# Side-chain substitutions in a nanobody designed against a phasin

The target is a phasin protein from Rhodobacterales.

Target sequence: MAEKTDFMAQAKAQMDAWNAEMRKMQAKMMEAGAQQQEQMQKQMASLQEQRDHMQKHMEELGRANMTAVKEIQSTMQDAWTEMEKSMEAARKKFMGG

Starting nanobody, numbered sequentially rather than by an antibody scheme: QVQLVESGGGLVQPGGSLRLSCAASGFTFSSSIMTWVRQAPGKGPEWIAVIYSDGGIYRTDSTKGRFTISRDNAKNTLYLQMTSLKPEDTALYYCAKLYGYYPIPEYRGPGTQVTVSS

Every structure and binding effect described here is a computed prediction, and none has been measured.

## Round 1: Tyr101Asn

The binder's Tyr101, in CDR3, lies against target Asn19, Met22 and Arg23, with backbone hydrogen bonds to Gln26 and Gln48. How does Tyr101Asn stack up against the starting design on predicted binding?

Far behind it, so the start remains the current lead. No reliable complex emerges. Asparagine probably offers too little surface to replace a ring lying across the target's helix.

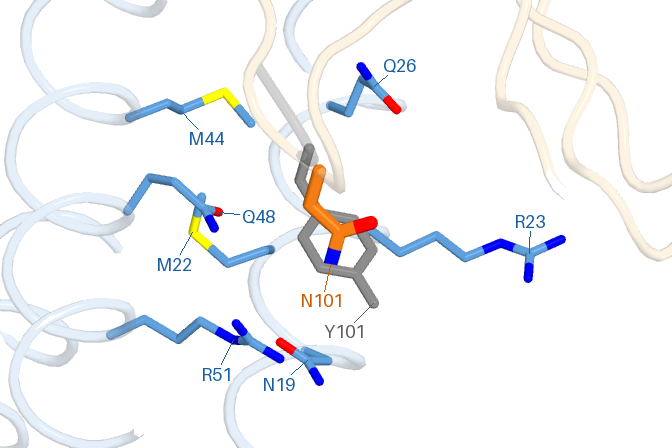
Tyr101Asn, with the old side chain gray, the new one orange and target residues, including Asn19, Met22 and Arg23, blue. Throughout, dashed lines are the polar contacts of just the one model drawn; the text follows the consensus of the predictions, so the two can differ.

## Round 2: Tyr52Leu

In CDR2, Tyr52 rests on target Arg23 and Gln26 and hydrogen-bonds to the latter. Does the Tyr52Leu variant gain or lose affinity?

It is predicted to lose a great deal and is set aside. Its placement on the target is uncertain. Leucine has neither a flat ring nor a polar group, and both may matter here.

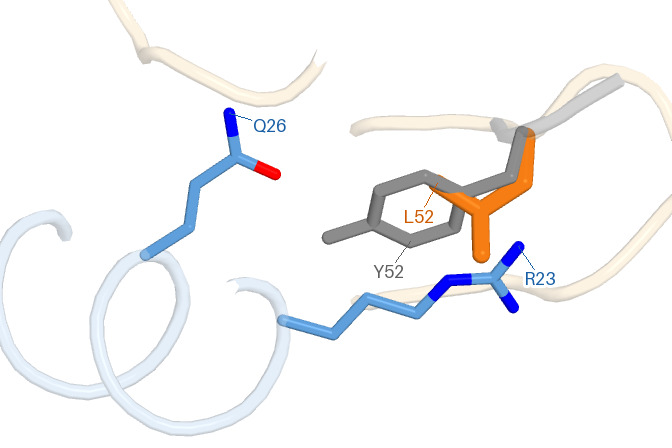
Tyr52Leu, laid onto the earlier design's pose, beside target Arg23 and Gln26.

## Round 3: Tyr102Ile

CDR3's Tyr102 touches target Met44 and Ala45. How would Tyr102Ile change the interaction?

It would strengthen it, by the prediction, and this variant becomes the current lead. Ile102 meets target Ala45 and Gln48. The binder's Pro103 gains a backbone hydrogen bond to target Gln41 and contact with Met44, although binder Tyr58 leaves target Met30. A smaller aliphatic side chain may let the loop settle closer to the helix.

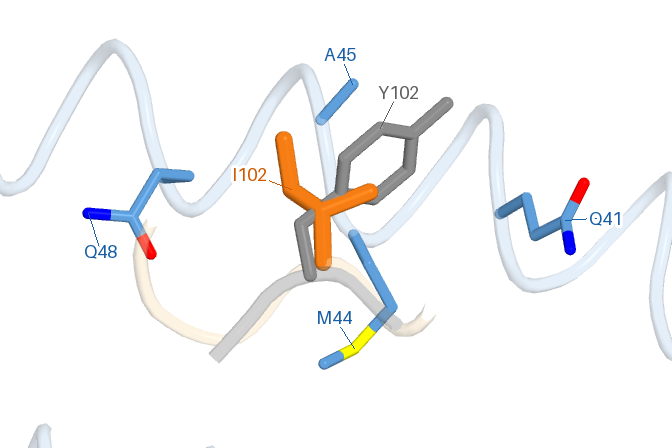
Tyr102Ile with target Gln41, Met44, Ala45 and Gln48.

## Round 4: Asp54Tyr

Asp54 of CDR2 forms a salt bridge with target Arg23. What happens to binding if Asp54Tyr is introduced?

Predicted binding decreases sharply, and Asp54 stays. The variant finds no convincing pose. The likely cause is that a bulky, neutral ring cannot replace the carboxylate paired with the arginine's positive charge.

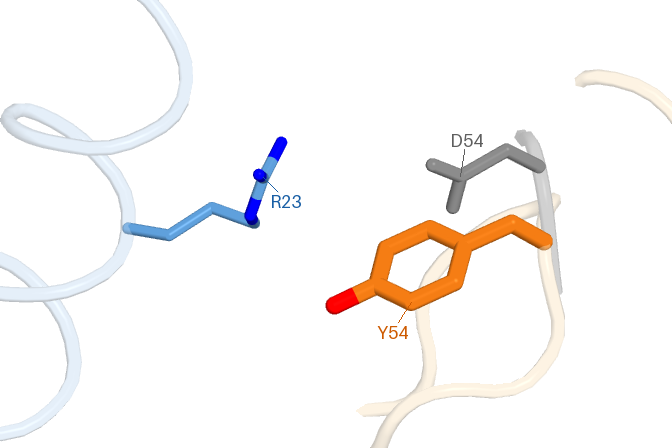
Asp54Tyr beside target Arg23.

## Round 5: Tyr99Trp

Tyr99, in CDR3, leans on target Gln48 and hydrogen-bonds to Asp52. Relative to the current lead, would Tyr99Trp be expected to raise or lower binding?

Lower it, most likely by a wide margin, so tyrosine is kept. Trp99 makes only a backbone hydrogen bond to target Gln48. Binder Thr60 loses its packing and Asp61 its backbone hydrogen bond with target Glu31, and binder Pro103 loses its bond to target Gln41. Such scattered losses suggest that the larger ring shifts the whole nanobody.

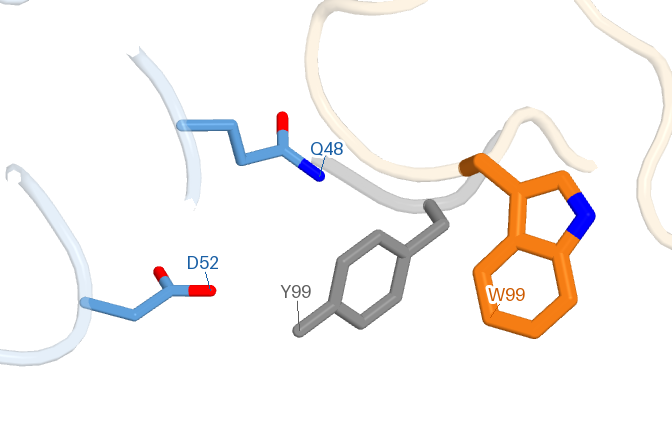
Tyr99Trp with target Gln48 and Asp52.

## Round 6: Tyr101Thr

The binder's Tyr101 still covers target Asn19, Met22 and Arg23. How does Tyr101Thr compare with the current lead on modelled binding?

It falls far behind and is dropped. No dependable binding mode is found. Threonine has a hydroxyl too, but its short, branched side chain presumably cannot span the same surface.

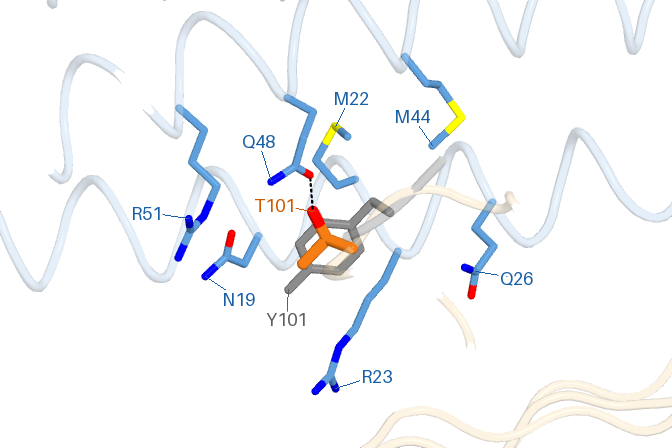
Tyr101Thr near target Asn19, Met22, Arg23 and Gln26.

## Round 7: Tyr101Arg

Target Arg23 is among the residues against the ring of binder Tyr101. Is affinity gained or lost with Tyr101Arg?

Computed affinity drops steeply, and the current lead stands. The complex cannot be modelled with confidence. Arginine is long but flexible, and it would probably bring a positive charge close to the target's own arginine.

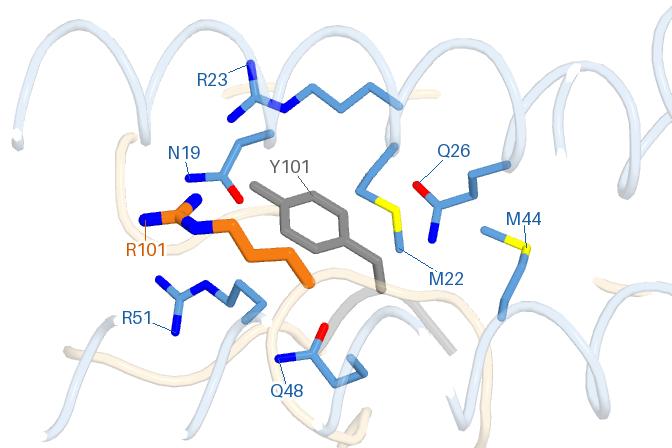
Tyr101Arg near target Met22, Arg23, Gln48 and Arg51.

## Round 8: Tyr101Gly/Ile102Phe

Within CDR3, Tyr101 contacts target Asn19, Met22 and Arg23, while its neighbour Ile102 contacts target Ala45 and Gln48. How would Tyr101Gly/Ile102Phe alter the interaction?

It is predicted to weaken it severely, and neither substitution is kept. There is no trustworthy pose to inspect. Removing the side chain at 101 could be enough, given the earlier rounds, so phenylalanine at 102 cannot be judged separately.

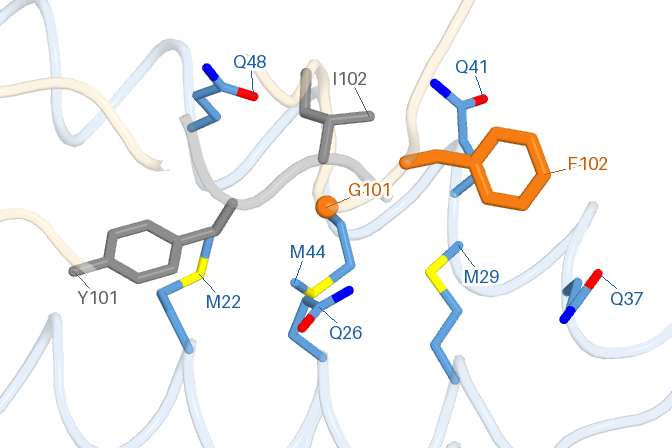
Tyr101Gly/Ile102Phe with target Met22, Gln26, Gln41, Met44 and Gln48.

## Round 9: Val50Leu/Asp54Glu

In CDR2, Val50 touches target Met30, and the same loop's Asp54 pairs with target Arg23. Suppose Val50Leu/Asp54Glu is introduced: what happens to binding?

Modelled binding decreases greatly, leaving the current lead in place. The variant has no well-defined position on the target. Each substitution preserves the chemistry but adds a carbon, which may crowd the methionine or misalign the salt bridge. Either could be responsible.

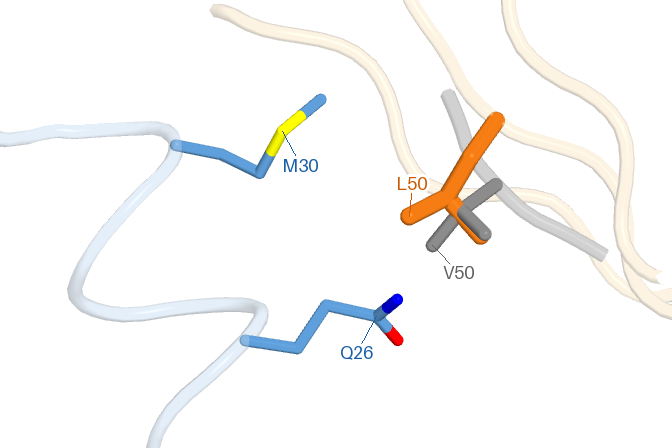
Val50Leu beside target Gln26 and Met30.

## Round 10: Pro103Leu

CDR3's Pro103 sits against target Met29, Gln41 and Met44, with a backbone hydrogen bond to Gln41. Would Pro103Leu be expected to raise or lower binding?

Raise it, most likely, and Leu103 joins Ile102 in the current lead. It keeps the backbone bond and packs against target Gln26, Met29 and Met30. Binder Tyr58 regains target Met30, while binder Ile104 eases away from target Gln41. Leucine seems to reach further into this methionine-rich patch, which suits a nonpolar side chain.

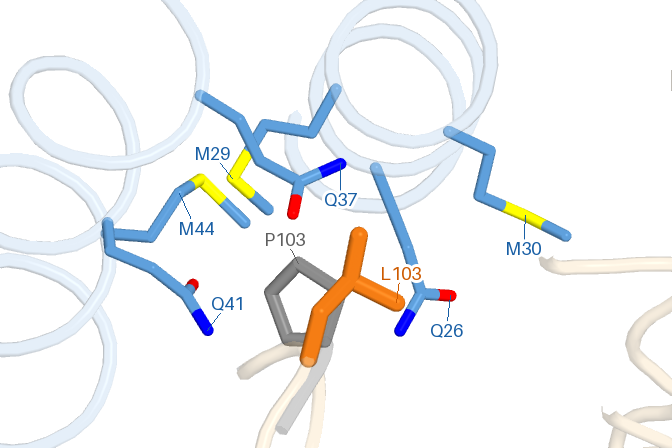
Pro103Leu with target Gln26, Met29, Met30, Gln41 and Met44.

## Round 11: Leu103Ile/Ile104His

Binder Leu103 contacts target Gln26, Met29 and Met30, and the next CDR3 residue, Ile104, only grazes target Gln41. How does Leu103Ile/Ile104His stack up against the current lead?

Roughly level in predicted binding, so the pair is not adopted. Ile103 meets target Met29 and Gln37, while His104 rests on target Gln41 and hydrogen-bonds to Glu38. Binder Ile102 loses target Gln48. The new contacts may simply offset the lost ones.

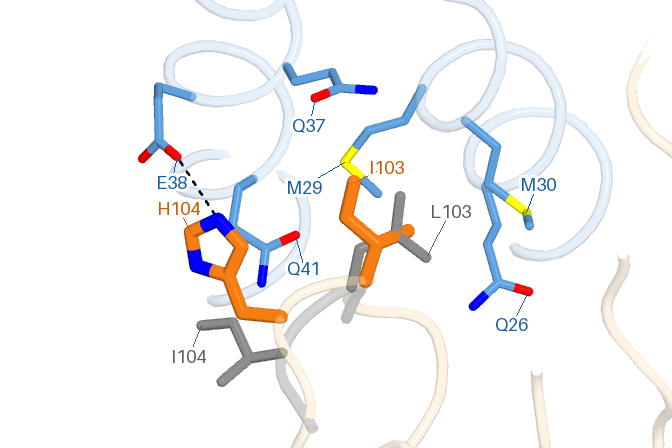
Leu103Ile/Ile104His with target Met29, Gln37, Glu38 and Gln41.

## Round 12: Gly100Leu

Gly100 of CDR3 makes only glancing contact with target Gln26 and Gln48. Does the Gly100Leu variant gain or lose affinity?

It loses predicted affinity, and glycine stays. Leu100 adds packing against target Gln48 and Arg51, and binder Tyr99 also gains contacts, so the contacts do not explain the loss. Perhaps the loop needs glycine's backbone freedom.

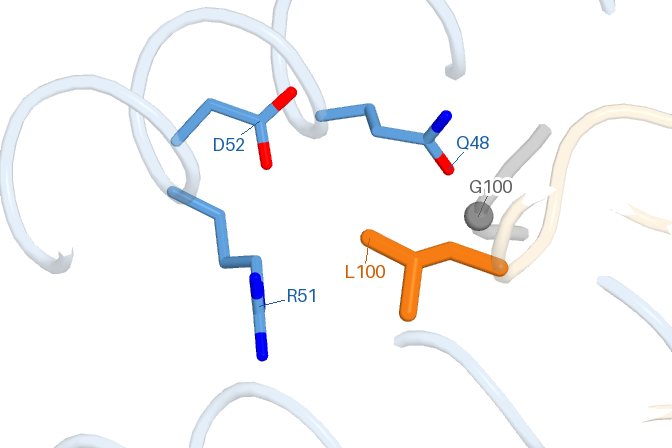
Gly100Leu with target Gln48, Arg51 and Asp52.

## Round 13: Tyr58Arg/Tyr99Val

CDR2's Tyr58 lies over target Ala27, Met30 and Glu31, hydrogen-bonding to Glu31. CDR3's Tyr99 engages target Gln48 and Asp52. How would Tyr58Arg/Tyr99Val change the interaction?

It would greatly weaken the modelled interaction, so both tyrosines remain. Arg58 touches only target Ala27 and forms no salt bridge with Glu31, while Val99 has no consistent partner. Binder Thr60 and Asp61 also lose packing, although Thr60 gains a hydrogen bond to target Glu31. Lost ring contacts are a plausible cause, but the two substitutions cannot be separated.

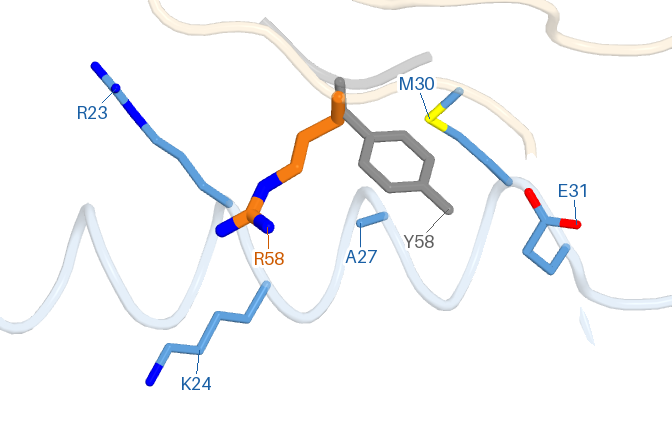
Tyr58Arg near target Ala27, Met30 and Glu31.

## Round 14: Tyr52Ser

The binder's Tyr52 now presses against target Arg23 and hydrogen-bonds to Gln26. What happens to binding with Tyr52Ser?

Computed binding decreases drastically, and the variant is discarded. It cannot be placed reliably. Since neither leucine's nonpolar bulk nor serine's hydroxyl suffices, the site probably favors a large ring carrying a polar group.

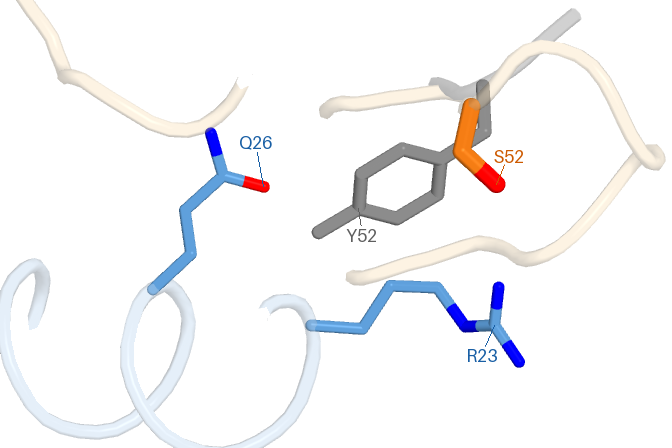
Tyr52Ser beside target Arg23 and Gln26.

## Round 15: Tyr52Trp/Ile102Leu

Binder Tyr52 engages target Arg23 and Gln26, and binder Ile102 touches target Ala45 and Gln48. Relative to the current lead, would Tyr52Trp/Ile102Leu be expected to raise or lower binding?

Raise it, most likely, and both substitutions are carried forward. Trp52 preserves the packing on target Arg23 and the hydrogen bond to Gln26, as a broad ring with an NH donor can. Leu102 lies on target Met44 and Ala45, and binder Leu103 gains target Gln37. Meanwhile, binder Tyr58 loses target Met30, and binder Tyr99 loses target Gln48 and Asp52. A better fit at either substituted position could explain the gain.

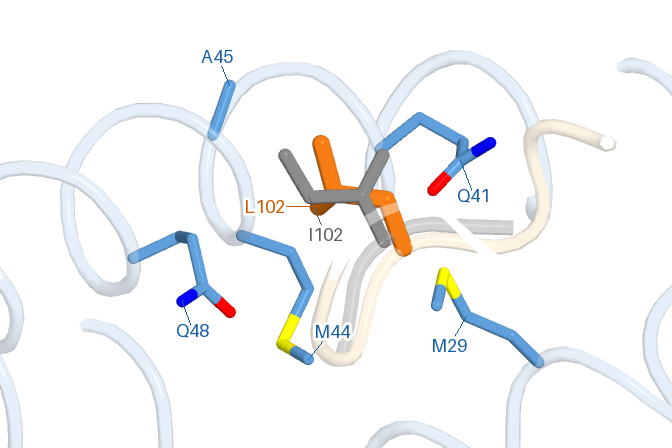
Ile102Leu near target Met44, Ala45 and Gln48.

## Round 16: Ile104Asn

CDR3's Ile104 just brushes target Gln41. Where does Ile104Asn stand against the current lead on predicted binding?

About level, and isoleucine is retained. Asn104 hydrogen-bonds to target Gln41, and binder Trp47, Tyr58 and Tyr99 pick up contacts with target Gln37, Met30 and Asp52, respectively. A hydrogen bond at the interface's edge may add little because it replaces one with water.

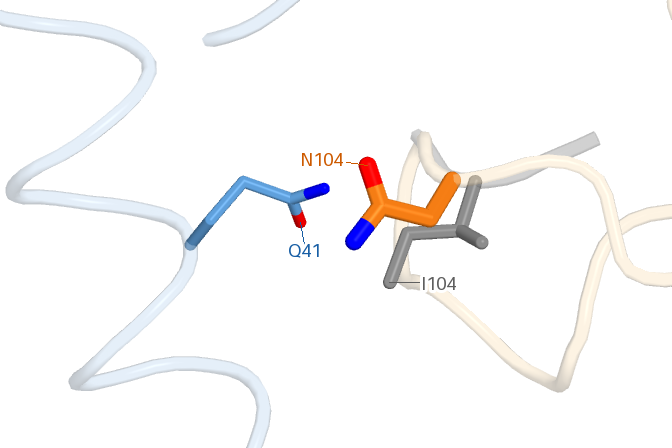
Ile104Asn beside target Gln41.

## Round 17: Tyr101Thr

In the current lead, Tyr101 is surrounded by target Asn19, Met22, Arg23, Gln26 and Arg51. Does Tyr101Thr gain or lose affinity in this setting?

It again loses heavily in the prediction and is rejected. As in round 6, no credible complex results. The substitutions adopted since then apparently cannot compensate for the missing ring.

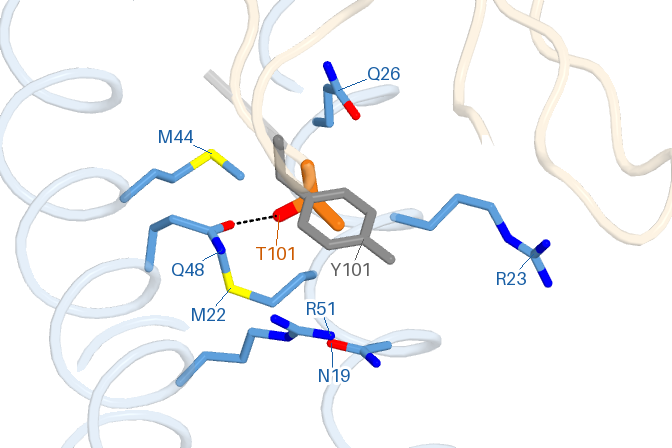
Tyr101Thr with target Asn19, Met22, Arg23, Gln26 and Arg51.

## Round 18: Tyr58Val/Tyr101Phe

Binder Tyr58 touches target Ala27 and Glu31, hydrogen-bonding to the latter, while binder Tyr101 contacts target Asn19, Met22, Arg23, Gln26 and Arg51. How would Tyr58Val/Tyr101Phe affect the interaction?

It is expected to weaken it greatly, and the current lead is unchanged. Val58 meets target Ala27 and Met30 but not Glu31. Phe101 keeps the backbone hydrogen bonds and much of the packing, though it no longer packs against target Gln26 or Arg51. The cost may come from either site, so this does not prove that position 101 needs its hydroxyl.

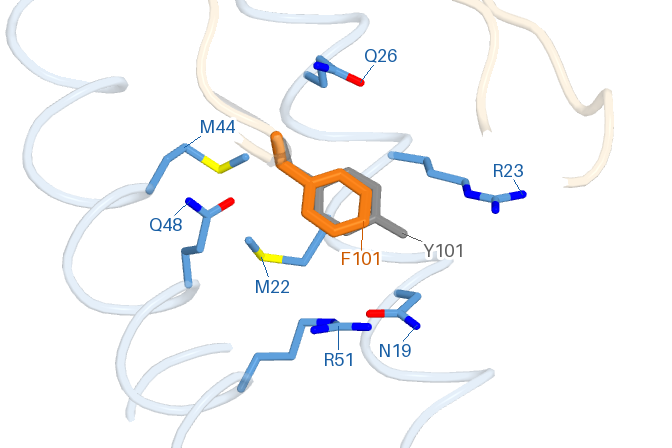
Tyr101Phe with target Asn19, Met22, Arg23, Gln26 and Arg51.

## Round 19: Tyr101Leu/Leu102Ile

CDR3's Tyr101 spans target Asn19, Met22, Arg23, Gln26 and Arg51, and the adjacent Leu102 covers target Met44 and Ala45. What happens to binding when Tyr101Leu/Leu102Ile is introduced?

Predicted binding decreases steeply, and neither substitution is kept. Leu101 retains the backbone hydrogen bonds to target Gln26 and Gln48 but packs only against Met22, and binder Ile102 touches only target Met44. Isoleucine served at 102 in earlier leads, so the lost ring is the likelier cause, though it is not isolated here.

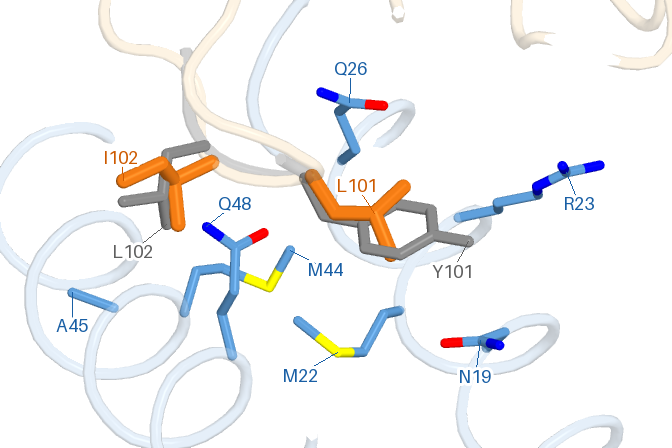
Tyr101Leu/Leu102Ile with target Met22, Gln26, Met44, Ala45 and Gln48.

## Tyr52Trp/Tyr102Leu/Pro103Leu and what the target favors

The best design overall is the lead from round 15. It differs from the start by Tyr52Trp/Tyr102Leu/Pro103Leu, has a confidently modelled interface and is predicted to bind far better.

Final sequence: QVQLVESGGGLVQPGGSLRLSCAASGFTFSSSIMTWVRQAPGKGPEWIAVIWSDGGIYRTDSTKGRFTISRDNAKNTLYLQMTSLKPEDTALYYCAKLYGYLLIPEYRGPGTQVTVSS

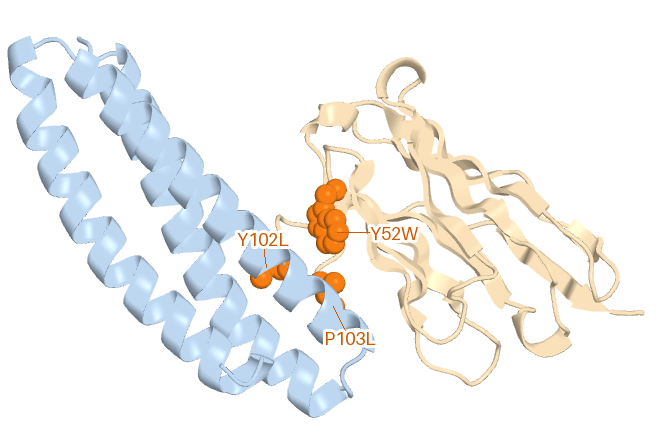
The whole final complex, with the target pale blue, the binder pale orange and the side chains that differ from the start shown as orange spheres.

The predictions favor an interface built around binder Tyr101, with its ring across target Asn19, Met22 and Arg23 and backbone hydrogen bonds to Gln26 and Gln48. In CDR2, they favor tryptophan or tyrosine at 52, to cover target Arg23 and bond with Gln26, and aspartate at 54 to pair with that arginine. Binder Val50 and Tyr58, facing target Met30 and Glu31, are best retained, although each is changed only alongside another substitution. Framework residues Trp47, Thr60 and Asp61 contact the same patch but are untested.

At binder positions 102 and 103, the predictions favor branched aliphatic side chains against target Met29, Met30, Met44 and Ala45, with leucine at both in the best design. Binder position 104 tolerates polar residues without clear benefit.

The predictions argue against small, aliphatic or positively charged replacements for Tyr101, against losing the ring at 52 or the charge at 54, and against added bulk at 99 or 100. Extra contacts alone do not ensure stronger predicted binding.